The target is a DUF424 family protein from a Candidatus Woesearchaeota archaeon.

Target sequence: MNFIVAQKQGPHGIILIVTDKDLIGHLFSEGNKQLDLTKEFYHGEEKNKEQVKSILGQAQHLHVTGKHAVALGIEQNLIDPKRILWVQQVPHAEVVME

Starting minibinder sequence: GKGRKATKEELAYIRRQFKKIKERAVKAYRKKTGKGKIKPEIKRRMEKLEEKMVYAAESNFELNGMSFEDSVDYLMPQIFKNLMKILKSNQ

Modelled complex:
């Protein structure tokens, strides 16, 4: 599985946005929650799993979206499985690093 | 995602929530270690973490449609973990 990765400079360090490739361009909505993956925020470069693993540790703020991106974040001990946000069965997590 | 700036009311909410969870973290730290004094540097790092939380909450409102309060509530458990990490470095 490949990912779409955006990297941005925030006021507190690198913001890394990792999304399952097949979710890009879709809007998911459930009740008062949404994941709008049509937004430019999620536009980025295609990277494989190993490329993503090599850069995850640099993030000060991390967004992961999709089953594979979230699973990777859990594998790397960055994501707590108890704090996953679900919208139409699409998992999403955000991490703020110290 | 830049998000928008928090309103006065939203800032009051996040300050109340951060105060509560910081007090719980400090209490847990003191109970676990028996140490009472928190160094100024450690206090400053906890204050900086609050600013990071405000930024993250502001970003989430615009990106995910979550209310500011829901975004803050979502972030609280990981902020607690970060506070405990910061406190562990208080020697």
């Amino acid at each position: 599985m490949n990912f779409i990765v955006a990297q941005k400079q925030g006021p507190h360090g690198i913001i890394l946005i990792v999304t399952d490739k097949d979710l890009i361009g879709h809007l998911f909505s459930e009740g008062n929650k949404q994941l709008d993956l049509t937004k430019e925020f999620y536009h980025g470069e295609e990277k494989n799993k190993e490329q993503v693993k090599s850069i995850l540790g640099q993030a000060q703020h991390l967004h992961v979206t999709g089953k594979h991106a979230v699973a990777l974040g859990i594998e790397q001990n960055l994501i707590d499985p108890k704090r996953i946000l679900w919208v139409q069965q699409v998992p999403h997590a955000e991490v703020v690093m110290e | 995602g830049k998000g928008r700036k928090a309103t006065k009311e939203e800032l009051a909410y996040i300050r109340r929530q951060f105060k509560k969870i910081k007090e719980r973290a400090v209490k847990a730290y003191r109970k676990k270690t028996g140490k009472g004094k928190i160094k100024p540097e450690i206090k400053r790092r906890m204050e900086k973490l609050e600013e990071k939380m405000v930024y993250a909450a502001e970003s989430n409102f615009e990106l995910n449609g979550m209310s500011f309060e829901d975004s803050v509530d979502y972030l609280m458990p990981q902020i607690f973990k970060n506070l405990m990490k910061i406190l562990k470095s208080n020697q």

All structures and binding changes here are computer predictions, and none is measured in the lab.

## Round 1: Position 60

Binder Asn60, in helix 2, hydrogen-bonds to target Glu94. Does N60L leave predicted binding better or worse?

Better, and the variant becomes the working design. Leucine rests against Glu94, which suggests that covering the carbon portion of this glutamate is worth more than the original hydrogen bond.

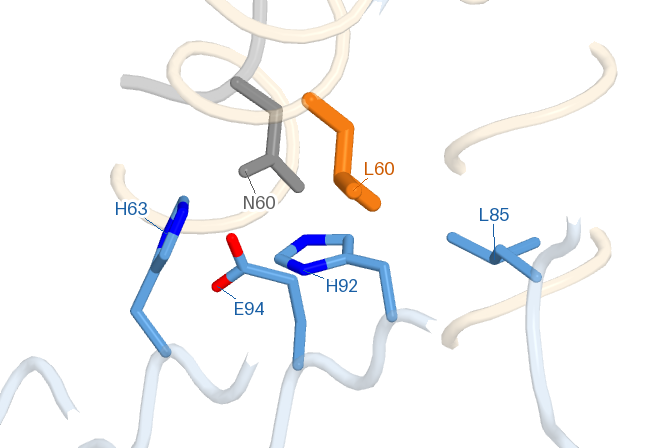
N60L beside target His63, Leu85, His92 and Glu94, with the old side chain gray, the new one orange and target residues blue. Each close-up shows one of several predicted models, with close polar atoms joined by dashes; the text counts only contacts that most of the models share.

## Round 2: Positions 60, 78 and 86

Binder Leu60 touches target Glu94, Gln78 hydrogen-bonds to the target backbone at Glu94 and Val96, and Ile86 touches target Glu98. Does predicted binding go down after L60H+Q78M+I86L?

Yes, it goes down, so the set is dropped. His60 hydrogen-bonds to Glu94 and Leu86 still meets Glu98. Met78 lies along target Glu94, Val95 and Val96 without glutamine's hydrogen bonds, a plausible cost that this round cannot isolate.

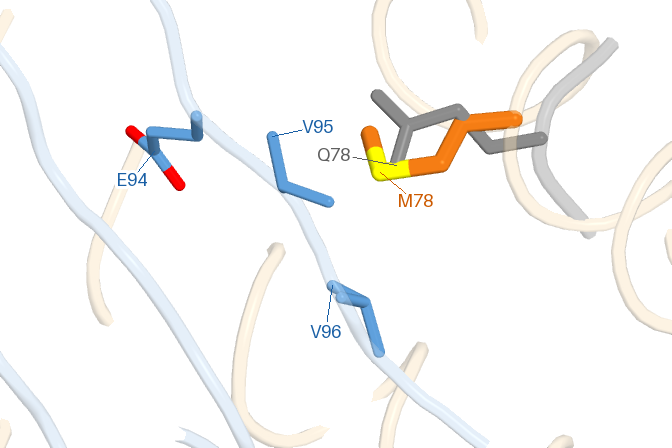
Q78M beside target Glu94, Val95 and Val96.

## Round 3: Positions 55, 66 and 86

Binder Tyr55 rests on target Pro11, Ile15 and His61, loop residue Met66 on target Leu85, and Ile86 on target Glu98. Is Y55N+M66I+I86F a gain, a loss or neutral?

A large predicted loss, and the working design stays. Ile66 adds target Lys33 and Phe86 keeps Glu98, but Asn55 only grazes the target, and binder Asn82 loses its bond to the target backbone. Removing the broad tyrosine ring is the likeliest cause.

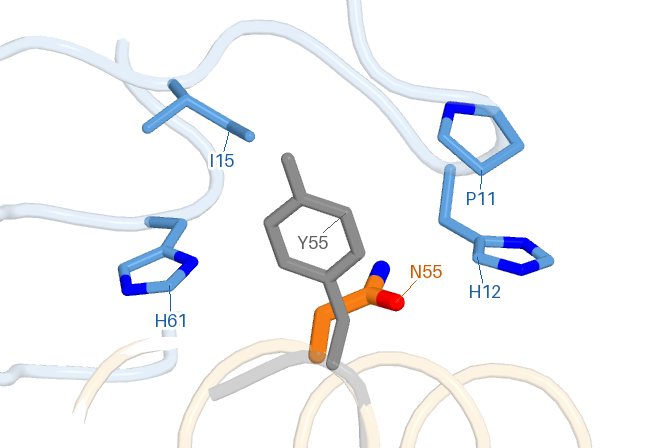
Y55N beside target Pro11, His12, Ile15 and His61.

## Round 4: Position 78

Binder Gln78, in helix 3, hydrogen-bonds to the backbone of a target strand at Glu94 and Val96. Does Q78W improve or worsen modelled binding?

It worsens it greatly, so glutamine stays. Tryptophan touches target Leu78, Asp80 and Val95, and contacts appear elsewhere, including a salt bridge from binder Glu62 to target Lys39. These apparently cannot replace an amide that pairs with the strand's backbone.

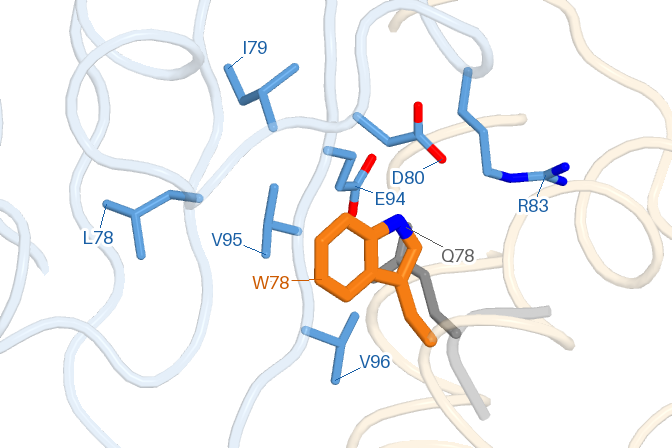
Q78W among target Leu78, Asp80, Glu94, Val95 and Val96.

## Round 5: Position 56

Binder Ala56, in helix 2, lightly brushes target His61, Glu94 and Val96. Does computed binding fall with A56Y?

Yes, sharply, and alanine is retained. Tyrosine hydrogen-bonds to the backbone of target Gln60 and presses on His61 and Val96, while binder Lys52 loses its contact with Val96. The ring probably crowds a spot suited to a small residue.

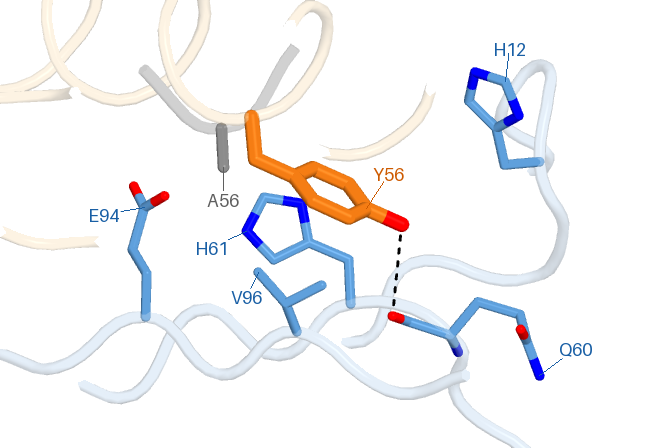
A56Y beside target Gln60, His61, Glu94 and Val96.

## Round 6: Positions 3, 74 and 82

Binder Gly3 has no stable target contact. Tyr74, in helix 3, hydrogen-bonds to the target backbone at Arg83 and Glu94, and Asn82 does so at Val96. Would you label G3Y+Y74W+N82M a gain, a loss or neutral?

A predicted loss, so none is kept. Tyr3 finds no partner, Trp74 lies against target Arg83, Ile84 and Leu85, and Met82 against target Val96, Met97 and Glu98. All three backbone bonds vanish, and losing the tyrosine's pair may matter most.

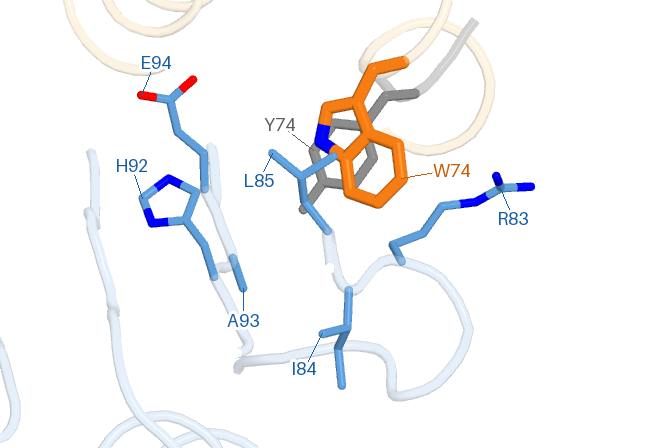
Y74W beside target Arg83, Ile84, Leu85 and Glu94.

## Round 7: Position 78

The amide of binder Gln78 bonds to the target backbone at Glu94 and Val96. Is the similarly shaped Q78E expected to bind better or worse?

Worse, and it is set aside. Glutamate only skims target Arg83 and Val96. It cannot donate a hydrogen bond and brings negative charge near Glu94, so shape alone seems insufficient here.

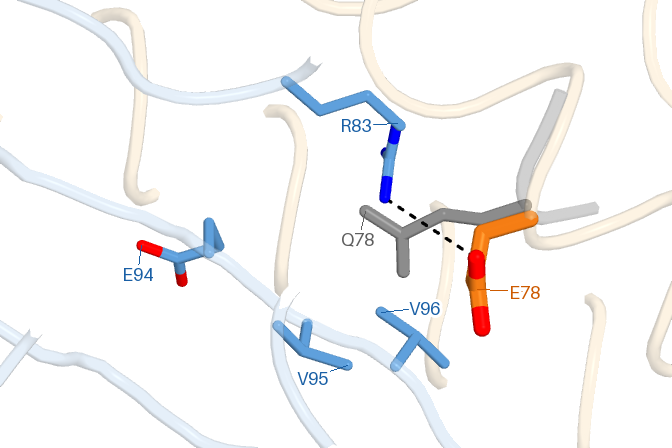
Q78E beside target Arg83, Glu94, Val95 and Val96.

## Round 8: Position 52

Binder Lys52, in helix 2, runs along target His12, Gln60 and Val96, hydrogen-bonding to Gln60 and the backbone of target Met97. Does K52F lower predicted binding?

Yes, by a wide margin, so lysine stays. Phenylalanine touches the same three residues but makes neither hydrogen bond. The site appears to need a polar tip as well as a hydrocarbon stem.

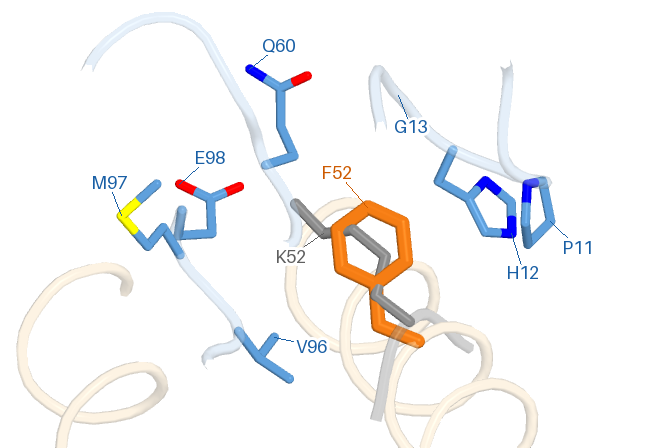
K52F beside target His12, Gln60, Val96 and Met97.

## Round 9: Positions 65, 74 and 82

Binder loop residue Gly65 grazes target Asn32, while Tyr74 and Asn82 bond to the target backbone at Arg83, Glu94 and Val96. Is G65P+Y74K+N82D a gain, a loss or neutral?

A large computed loss, and the set is discarded. The binder cannot be placed reliably, so there are no contacts to interpret. Proline might strain the loop, and the charged replacements might disrupt the backbone bonds.

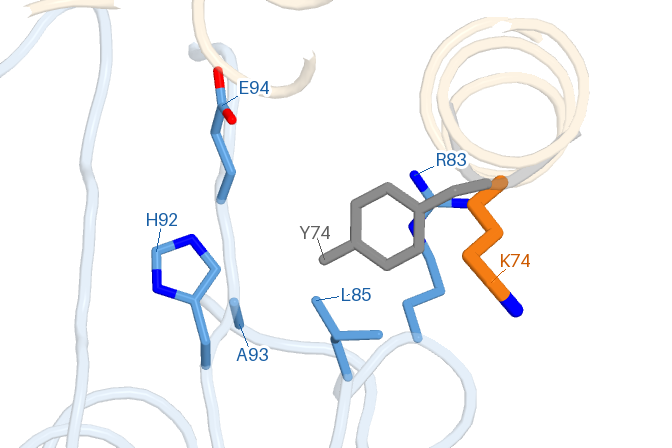
Y74K with target Arg83, Leu85, His92 and Glu94.

## Round 10: Positions 49, 52 and 55

Along binder helix 2, Leu49 brushes target Val96, Lys52 bonds to target Gln60 and Met97, and Tyr55 covers target Pro11, Ile15 and His61. Does L49Y+K52L+Y55R make modelled binding better or worse?

Worse, leaving the working design unchanged. Tyr49 gains a backbone bond to Val96 and reaches target Met97 and Glu98. However, Leu52 makes no hydrogen bonds and Arg55 has no lasting contact, which probably outweighs that addition.

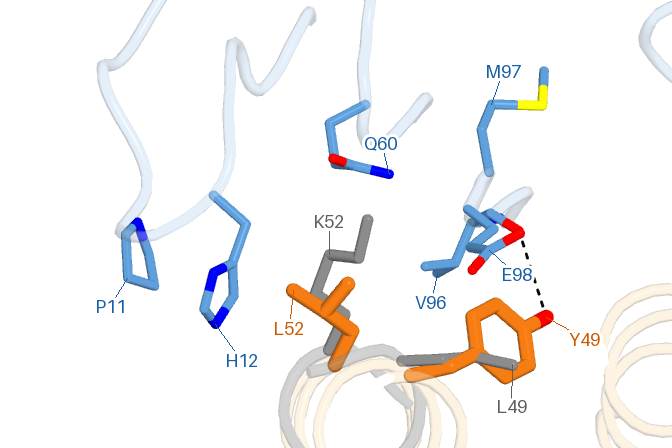
K52L and L49Y beside target His12, Gln60, Val96, Met97 and Glu98.

## Round 11: Position 77

Binder Pro77, in helix 3, leans on target Arg83. Does predicted binding drop after P77E?

No, it rises, and P77E joins N60L in the working design. The contacts do not explain why: Glu77 has no consistent partner in this model, binder Asn64 gains target His92, and binder Tyr74 loses its bond to Arg83. Removing proline may relax the helix, and negative charge may suit the nearby arginine.

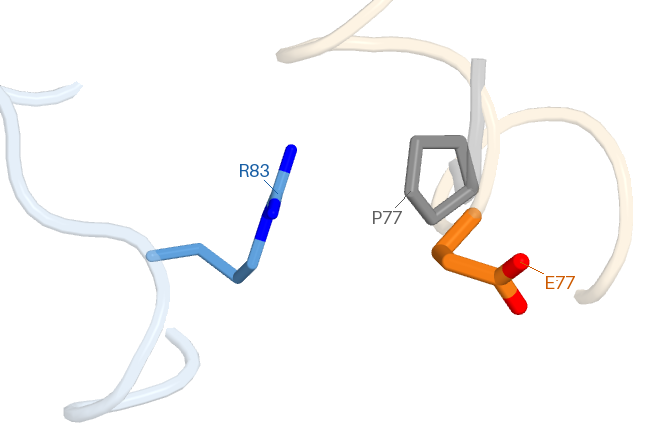
P77E beside target Arg83.

## Round 12: Position 76

Binder Met76, in helix 3, makes no sustained contact with the target. Is M76D a gain, a loss or neutral?

A predicted loss, so methionine remains. Aspartate also lacks a target partner, and binder Tyr74 even regains its bond to target Arg83. The cause may lie within the binder, since aspartate favors helices less than methionine does.

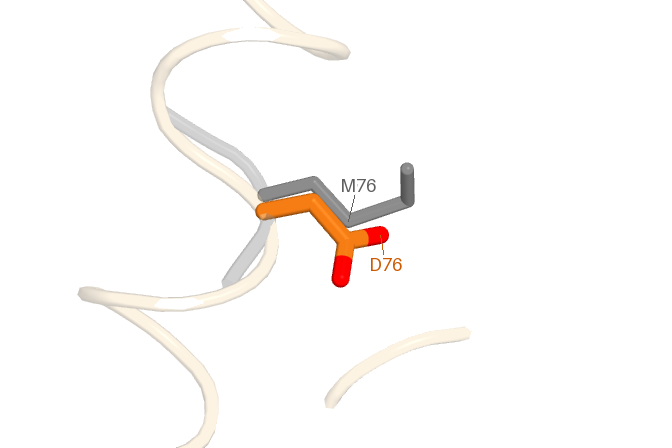
M76D, with no target residue close enough to draw.

## Round 13: Positions 48, 61 and 71

Binder Lys48 and Phe61, in helix 2, and Ser71, in helix 3, all lack regular target contacts. Should K48I+F61M+S71A bind better or worse?

Neither, as predicted binding looks about equal, and the set is not adopted. Ile48 reaches target His12, while Met61 and Ala71 stay out of contact. The added contact may be worth little or be offset by the other substitutions.

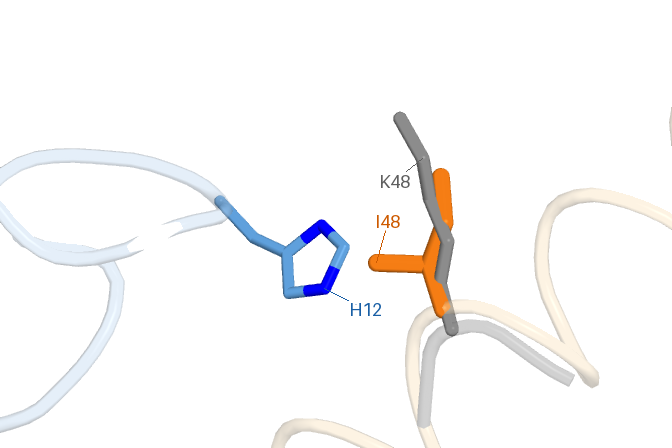
K48I beside target His12.

## Round 14: Positions 49, 75 and 78

Binder Leu49 and Leu75 just reach target Val96, and Gln78 bonds to the target backbone at Glu94 and Val96. Does computed binding decline with L49I+L75I+Q78F?

Yes, steeply, and none carries forward. No dependable bound arrangement emerges. Losing the glutamine is a likely cause, given the earlier rounds, though two beta-branched isoleucines could also disturb the helices.

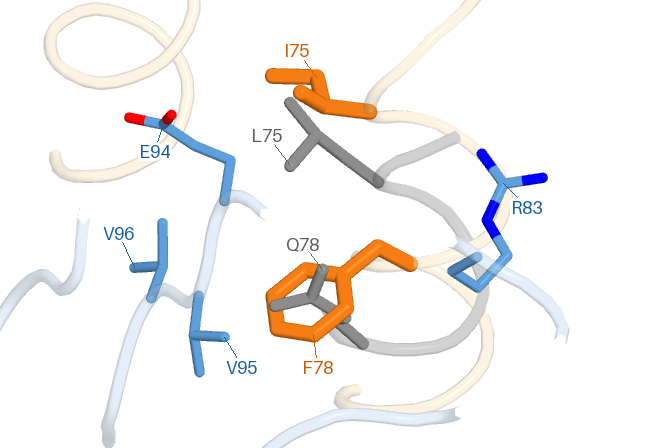
Q78F and L75I with target Arg83, Glu94, Val95 and Val96.

## Round 15: Positions 48, 66 and 82

Binder Lys48 has no settled target partner, Met66 touches target Leu85, and Asn82 bonds to the backbone of target Val96. Does K48I+M66L+N82L count as a gain, a loss or neutral?

A predicted gain, and all three enter the working design. Ile48 meets target His12, Leu66 spans target Lys33 and Leu85, and Leu82 trades the hydrogen bond for nonpolar contact with Val96. Broader hydrophobic coverage probably helps, though no single substitution can take the credit.

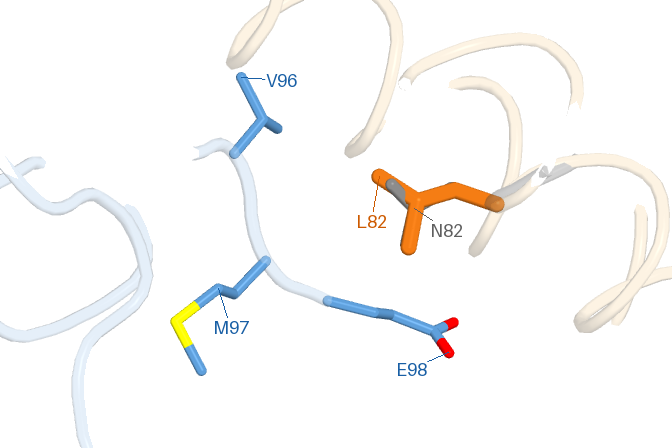
N82L beside target Val96, Met97 and Glu98.

## Round 16: Positions 59, 82 and 85

Binder Ser59 grazes target His63 and Glu94, Leu82 sits on target Val96, and Lys85 has no persistent contact. Does S59A+L82N+K85R leave predicted binding better or worse?

Worse, so the working design stands. Asn82 recovers its backbone bond and touches target Glu98, while Ala59 and Arg85 make only faint contacts. This fits a preference for leucine at position 82, although the other substitutions may contribute.

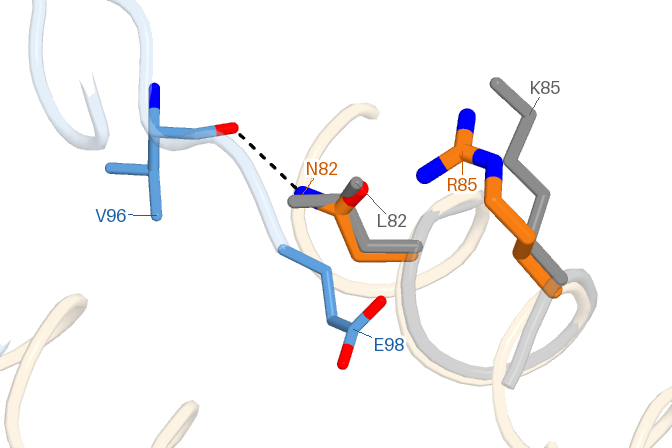
L82N and K85R beside target Val96 and Glu98.

## The resulting design

The best design comes from round 15 and carries K48I+N60L+M66L+P77E+N82L. It is predicted to bind far better than the starting design, with a confidently modelled interface.

Final sequence: GKGRKATKEELAYIRRQFKKIKERAVKAYRKKTGKGKIKPEIKRRMEILEEKMVYAAESLFELNGLSFEDSVDYLMEQIFKLLMKILKSNQ

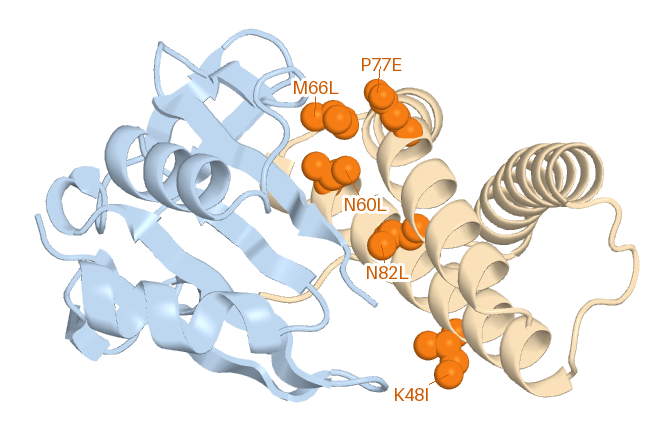
The final complex, with the target pale blue, the binder pale orange and the side chains changed from the start as orange spheres.

## What this target wants from a binder

The predictions favor a binder that hydrogen-bonds to the target backbone from Glu94 to Met97. Binder Gln78 is the clearest case, since every variant replacing its neutral amide fares worse. Binder Lys52 offers a long stem and a tip that bonds to Met97, while the hydroxyl of binder Tyr74 reaches the target backbone at Arg83 and Glu94.

Around these bonds, the predictions favor nonpolar coverage: binder Leu60 on target Glu94, and an aromatic ring at binder position 55 against target Ile15 and His61. Medium aliphatic side chains at binder positions 48, 66 and 82 help as a group, covering target His12, Lys33, Leu85 and Val96. The evidence for both tyrosines likewise comes from combined substitutions. Glutamate is preferred over proline at binder position 77, and in the final model it forms a salt bridge with target Arg83, despite lying near the like charge of target Asp80.

The predictions argue against aromatic rings at binder positions 52, 56 and 78, and against acidic residues at 76 and 78. Extra contacts tend not to pay when they cost the hydrogen bonds of Lys52, Tyr74 or Gln78.